Reading a minibinder interface, one question at a time

The target is an S-layer homology domain-containing protein from Butyricicoccus sp. AM05-1: MTPYPRQWAKRKGHLRFPFLFELLPFPNITREQLAAMLYRYAGEPDGVADLSAYTDAGSVSAYAEKAVQWCVKNGILTGKTSSTLAPKATATRAECAAMLQRFAAL

The starting binder is a 79-residue minibinder: MDFAKIFDDEFVKNIPSDATLFQVAYLGFILALLKYKTKEDKLEALEEIIEAVKIKNEKYKKLLDEAYEKFVEIVKEMQ

Structure prediction before any mutation:
């Protein structure tokens, strides 16, 4: 459970970061697609991570391999469980918010 | 930042629908607010994103234009 929804809820008279995500339709973007977007935003920097602990790392699409490794290395993308990345799973609004916030904090 | 490079054909071919491409662009608007510090830089980033993304479906074009206008209003109201 991410702390974002409650801590970032709209306050009277002010917009907060998580509120911007409440206006987004239910996401269809996958976790690897979001990683690829962020990687391109960063200028495709060098960075690799050892993904061998994740049993589903082989399911990452070729176009997203560098992006997923870079996002994992930088803590932007984390496992869905201790042993899975779930790169093809649809990112929830909370996951999108968390990944964008981590990316922006770099 | 070269937003046209982010939304080039190589990336877009891996985004299966205009609905998803709209969502990618929408997330880009949020990133502009997070990444850039001044109103002027935020507005410039929003404009570059809307100009770079090429959505063919008229429904999603309209939704993106509406989202763009709302984000512009949000930035103009910032302190």
């Amino acid at each position: 459970m991410t702390p974002y929804p409650r801590q970032w809820a709209k306050r009277k008279g002010h917009l907060r970061f998580p509120f911007l995500f409440e206006l987004l339709p239910f996401p269809n973007i996958t976790r690897e697609q979001l990683a690829a977007m962020l990687y391109r935003y960063a200028g495709e920097p060098d960075g690799v991570a050892d993904l061998s602990a994740y049993t589903d790392a082989g399911s990452v699409s070729a176009y997203a391999e560098k992006a997923v490794q870079w996002c994992v290395k930088n803590g932007i993308l984390t496992g869905k469980t201790s042993s899975t990345l779930a790169p093809k799973a649809t990112a929830t609004r909370a996951e999108c918010a968390a990944m964008l916030q981590r990316f922006a904090a770099l | 930042m070269d937003f046209a490079k982010i939304f080039d054909d190589e990336f877009v071919k891996n985004i299966p629908s205009d609905a998803t491409l709209f969502q990618v662009a929408y997330l880009g608007f949020i990133l502009a607010l997070l990444k850039y510090k001044t109103k002027e830089d935020k507005l410039e980033a929003l404009e570059e994103i809307i100009e770079a993304v090429k959505i063919k479906n008229e429904k999603y074009k309209k939704l993106l234009d509406e989202a763009y206008e709302k984000f512009v209003e949000i930035v103009k109201e910032m302190q």

The binder's second helix lies across a hydrophobic surface that includes target F17, L20, F21, M37 and L100, and reaches the target's L24–I29 loop. Its N-terminal segment and first helix meet target Q33, R40 and Y41. Plausible as they may seem, all structures and binding effects here are computed, not measured.

Every substitution is in the binder. Each variant is compared with the parent sequence, the best design so far.

1. Hypothetically, would F3L with L31F make binding worse or better? Result: Far worse, by prediction. Near the N-terminus, L3 still touches target Y41. In helix 2, F31 keeps target Y41 and F103 but loses L38 and L100, and the pose shifts. The rigid ring may fit poorly where a branched leucine sat.

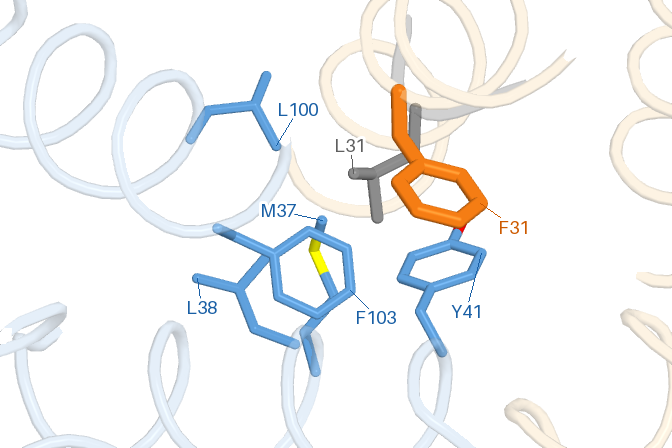
L31F near target L38, Y41, L100 and F103, with the old side chain gray, the new one orange and target residues blue. In every panel, a dashed line is a polar contact in that particular model; the description keeps to bonds found in a majority of the models.

2. Do V24F and L33I, both in helix 2, leave binding unchanged? Result: No, predicted binding goes down. F24 adds target Q33 and L34 to valine's partners, I29 and M37, but I33 loses target L20. Binder L27 and I30 also lose contacts, so the added bulk may displace its neighbours.

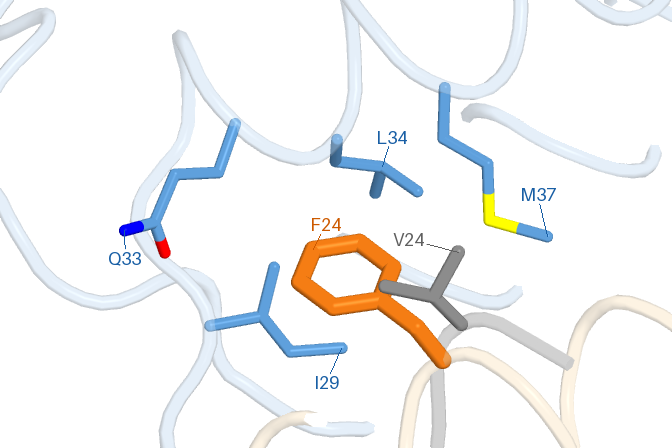
V24F beside target I29, Q33, L34 and M37.

3. Suppose Q23E and K70Q were present. Would the binder be poorer? Result: No, it is predicted to be better, and both are carried forward. In helix 2, E23 keeps hydrogen bonds to the backbone of target N28 and I29, loses that to F26 and adds one to N28's side chain. Carboxylates readily accept such bonds. In helix 4, Q70 meets target W8, where lysine had no steady partner. Either change could be responsible.

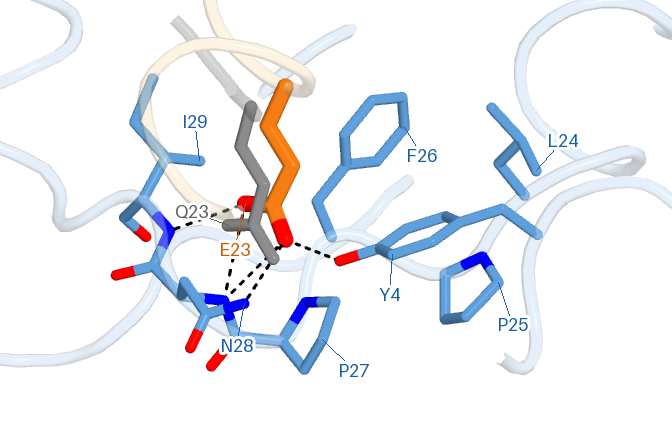
Q23E beside target Y4 and the L24–I29 loop.

4. Is complex formation favoured or disfavoured by Y26L with L27Y? Result: Strongly disfavoured in the model. Binder Y26 hydrogen-bonded to target L20's backbone and lay against W8, L24 and F26; leucine keeps none of this. Y27 retains target C96 and L100 but trades F21, F26 and M37 for L24, I29 and L34, perhaps because its polar-tipped ring suits leucine's hydrophobic niche badly.

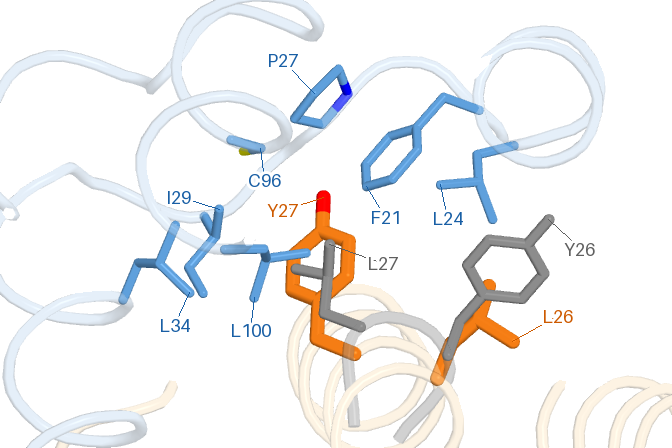
L27Y and Y26L near target F21, L24, I29, L34, C96 and L100.

5. Could D9E with K59E weaken the interaction? Result: Unlikely; the pair is predicted to strengthen it, and joins the parent sequence. Position 9, in helix 1, has no steady partner either way. In helix 4, E59 reaches target M1 and T2, hydrogen-bonding to T2's backbone, where lysine had no lasting contact. Engaging the target's N-terminus may explain the gain.

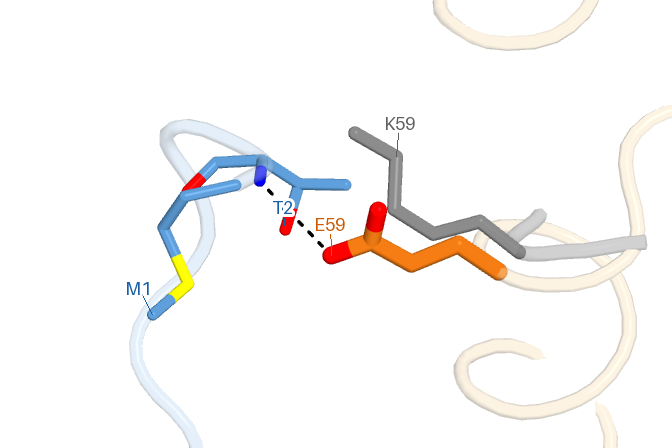
K59E beside target M1 and T2.

6. Before E23Q and Q70E go on an order sheet, do they hurt binding? Result: Yes, predicted binding suffers. Q23 bonds to more of the target loop's backbone but loses the side-chain hydrogen bonds to target Y4 and N28. E70 leaves target W8 for R6 and A9. We cannot assign the loss to either alone.

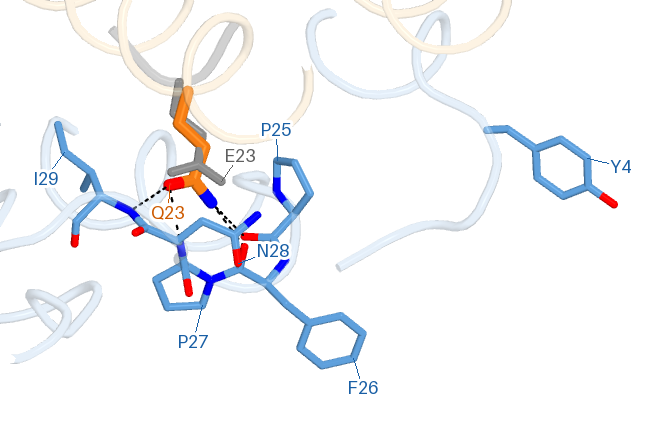
E23Q beside target Y4 and the P25–I29 stretch.

7. Would L27M with E66D make binding worse or better? Result: Worse, the model says. Flexible M27 keeps most of leucine's partners, exchanging target F26 for L34. In helix 4, the shorter D66 loses the salt bridge to target R6. Altered packing or lost charge pairing could each contribute.

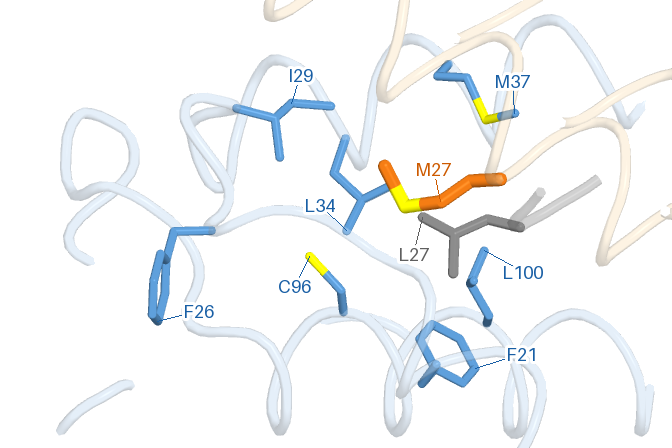
L27M among target F26, I29, L34, M37, C96 and L100.

8. Does T20Y leave binding unchanged? Result: No, computed binding falls. Threonine, early in helix 2, rests on target I29. Tyrosine meets target M37 instead, the pose shifts, and binder F11 loses target A36. The ring seems too large for the original arrangement.

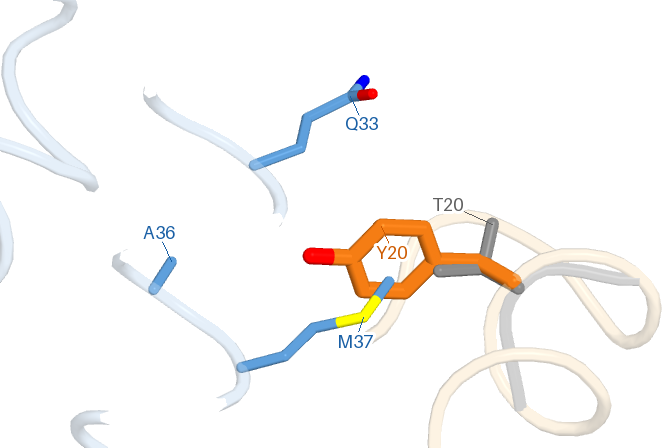
T20Y near target Q33, A36 and M37, with the old binder laid onto the new pose.

9. Suppose we introduce N14L and F71N. Is the binder poorer? Result: Yes, much poorer by prediction, and the model cannot place it reliably. In the parent sequence, N14 of helix 1 touches target Y63, and F71 of helix 4 covers target L20. Making that aromatic residue polar could disturb both the interface and the binder's fold, but this remains conjecture.

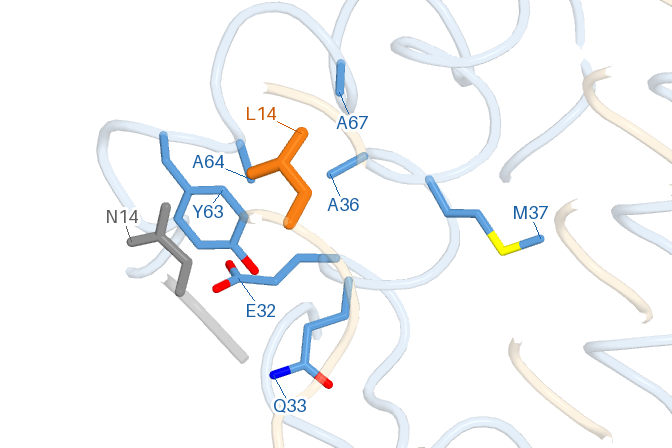
N14L near target Q33, A36 and Y63, with the variant laid onto the earlier pose.

10. Is complex formation favoured or disfavoured by G28L? Result: Favoured in the prediction, and L28 enters the parent sequence. Glycine only grazed target M37, whereas leucine nestles against both M37 and Y41. It probably fills a hydrophobic gap, and leucine also generally suits a helix better than glycine does.

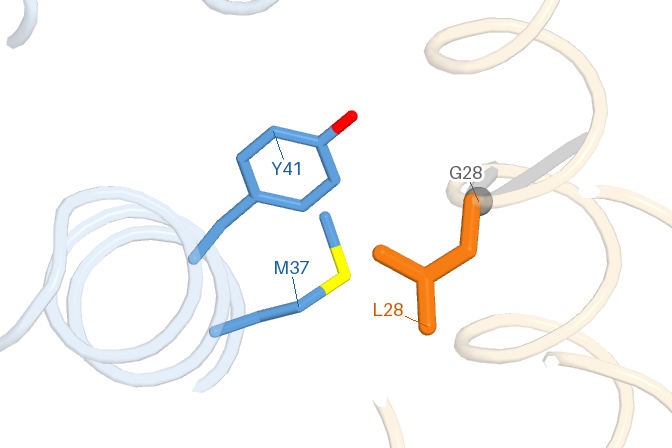
G28L beside target M37 and Y41.

11. Could Y60M with E66W, both in helix 4, weaken the interaction? Result: Unlikely; predicted binding stays similar, so the parent sequence stands. M60 gives up tyrosine's packing on target T2 and Y4, and binder E23 loses Y4 too. W66 settles against target P5 and W8, where glutamate now barely reached W8. Gains and losses may cancel.

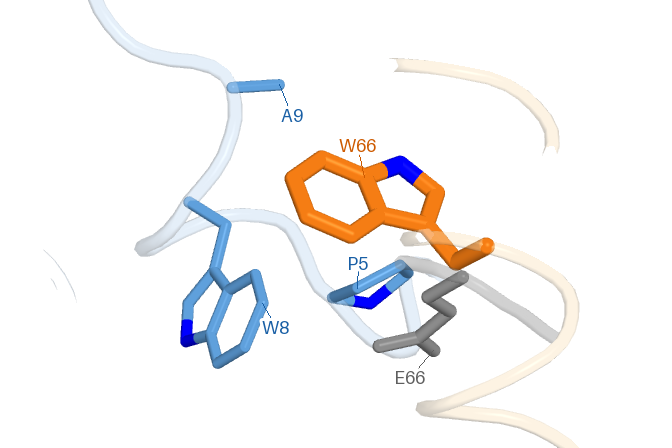
E66W near target P5, W8 and A9.

12. If we order L63E with Q70Y, should we expect binding to suffer? Result: No, the pair is essentially neutral in the model. E63 abandons leucine's contacts with target T2, Y4 and W8, while Y70 moves from target W8 to L23. This face of helix 4 seems forgiving.

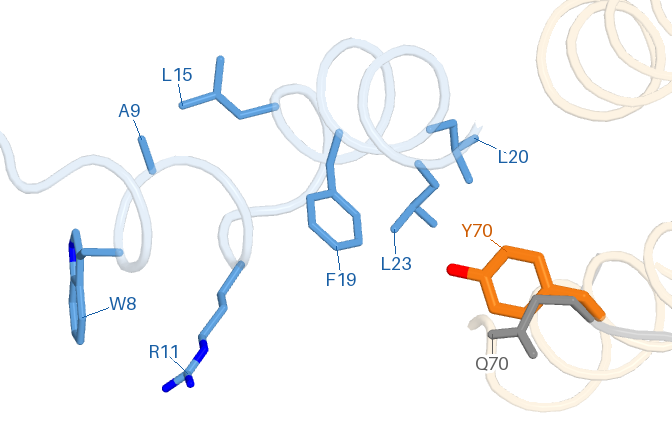
Q70Y near target W8, L15, L20 and L23.

13. Hypothetically, would N14R with Q70N be worse or better? Result: Predicted to be worse. Yet R14 keeps the backbone hydrogen bond to target Q33 and the contact with Y63, and N70 keeps target W8 while adding A9. Binder D8 stops packing against target R40, but the contacts offer no clear explanation.

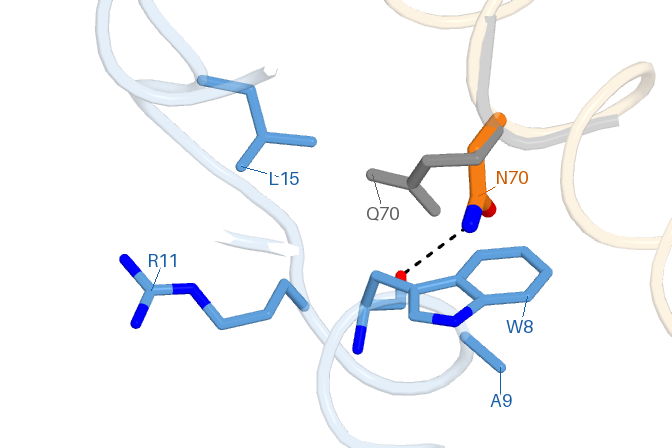
Q70N near target W8, A9, R11 and L15.

14. Do Q70E and E77S leave binding unchanged? Result: Yes, about unchanged in the prediction. E70 loses target W8, and S77, late in helix 4, loses glutamate's hydrogen bond to the backbone of target G13. Neither contact appears essential.

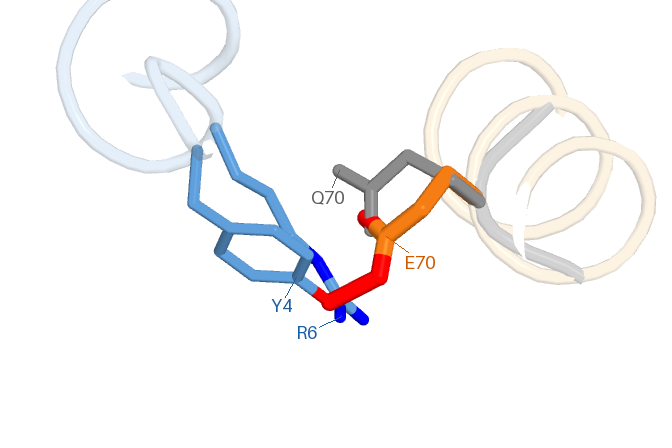
Q70E near target Y4 and R6, with the old binder laid onto the new pose.

15. Suppose E23Q and E77R were present. Would the binder be poorer? Result: No, it is modelled as about equally good. Q23 loses the side-chain bonds to target Y4 and N28 but holds the backbone of F26, N28 and I29. R77 gives up target G13. Backbone bonding may matter more at position 23 than charge, which cautions us against crediting variant 3 to glutamate alone.

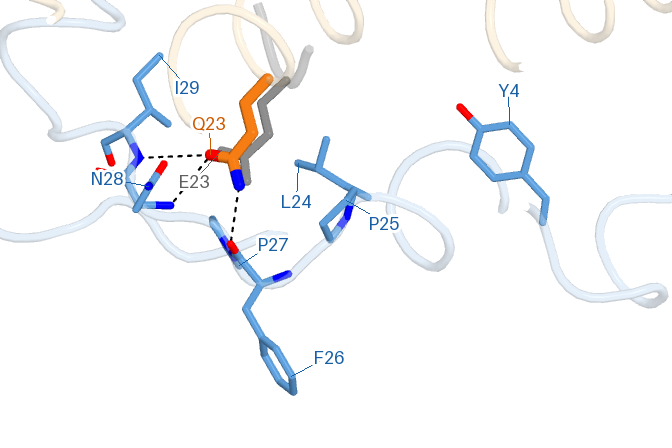
E23Q beside target Y4 and the L24–I29 loop.

16. Is complex formation favoured or disfavoured by Y36L with E59L? Result: Neither, by prediction. Binder Y36, in a loop, only brushed target Y41, and E59 by now only brushed target M1 and T2. Neither leucine finds a steady partner, so there was probably little to lose.

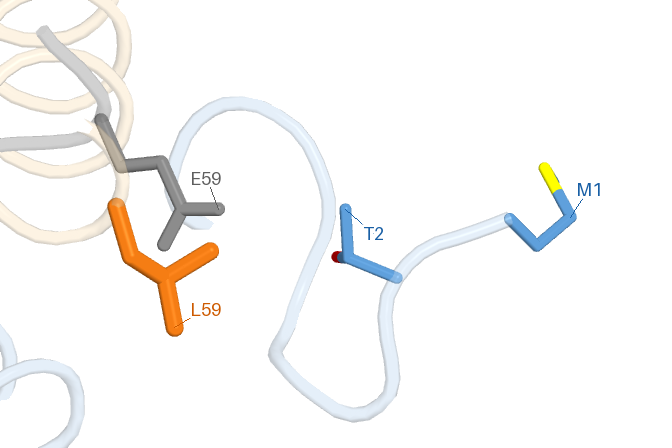
E59L near target M1 and T2.

17. Could I30L weaken the interaction? Result: Unlikely; computed binding stays similar. Leucine keeps isoleucine's contacts with target F17, L20 and F21, losing only L100. This part of helix 2 apparently accepts a differently branched hydrophobic side chain.

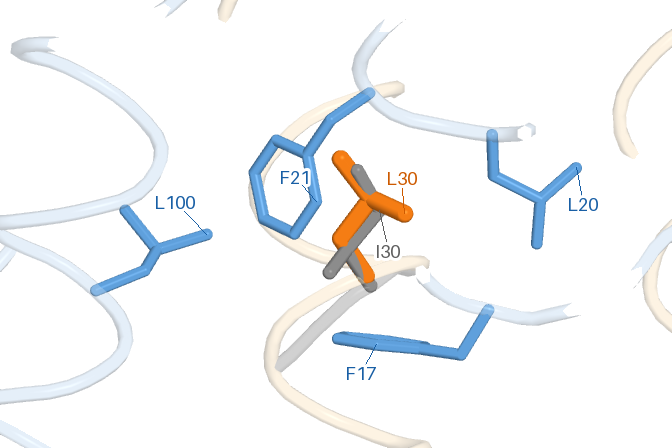
I30L among target F17, L20, F21 and L100.

18. Before we order I30A with Q70A, do they hurt binding? Result: No, the predicted effect is roughly neutral. A30 retains only target F21, while A70 still touches target W8. Binder Y26 gains packing on target L20, which may compensate. Even a well-connected residue can prove replaceable.

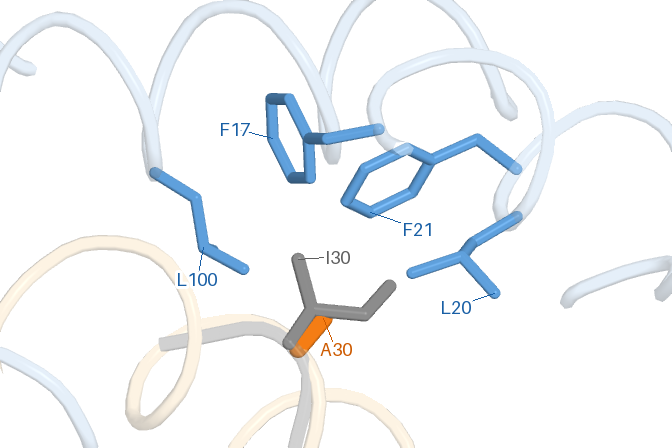
I30A among target F17, L20, F21 and L100.

19. Would E10Q with N14S, both in helix 1, make binding worse or better? Result: Neither, in the model. Neutral Q10 loses the salt bridge to target R40, but both positions still touch target Y63. S14 keeps the hydrogen bond to target Q33, which uses backbone and so need not depend on asparagine.

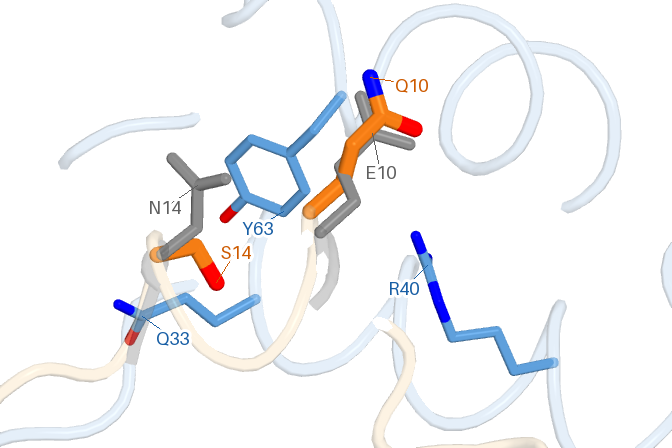
N14S and E10Q near target Q33, R40 and Y63.

The best design is variant 10, carrying D9E, Q23E, G28L, K59E and K70Q. It is predicted to bind far better than the start, with a confidently modelled interface: MDFAKIFDEEFVKNIPSDATLFEVAYLLFILALLKYKTKEDKLEALEEIIEAVKIKNEEYKKLLDEAYEQFVEIVKEMQ

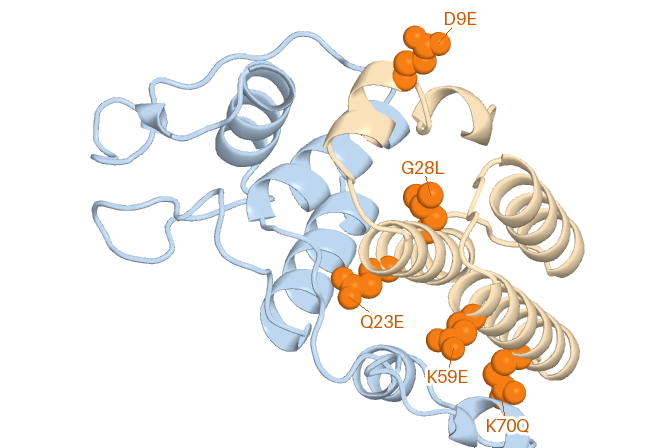
The final complex, with the target pale blue, the binder pale orange and side chains that differ from the start as orange spheres.

So what does this target want? The predictions favour a hydrophobic helix 2 with carefully sized side chains. Binder L28 against target M37 and Y41 is the one gain isolated by a single substitution. They also favour keeping L27 against target M37, C96 and L100, L31 against Y41, L100 and F103, and Y26 and F71 at target L20, though all four were changed only in pairs. At binder position 23, they favour glutamate or possibly glutamine, bonding to the backbone of target N28 and I29.

Binder positions 30, 59, 63 and 77 look tolerant, as does 70 in most pairings. The predictions argue against tyrosine at 20 and, less directly, against aromatic rings at 24, 27 and 31, arginine at 14, or a polar replacement for F71. They favour extra bulk where there is a gap to fill without displacing the neighbours.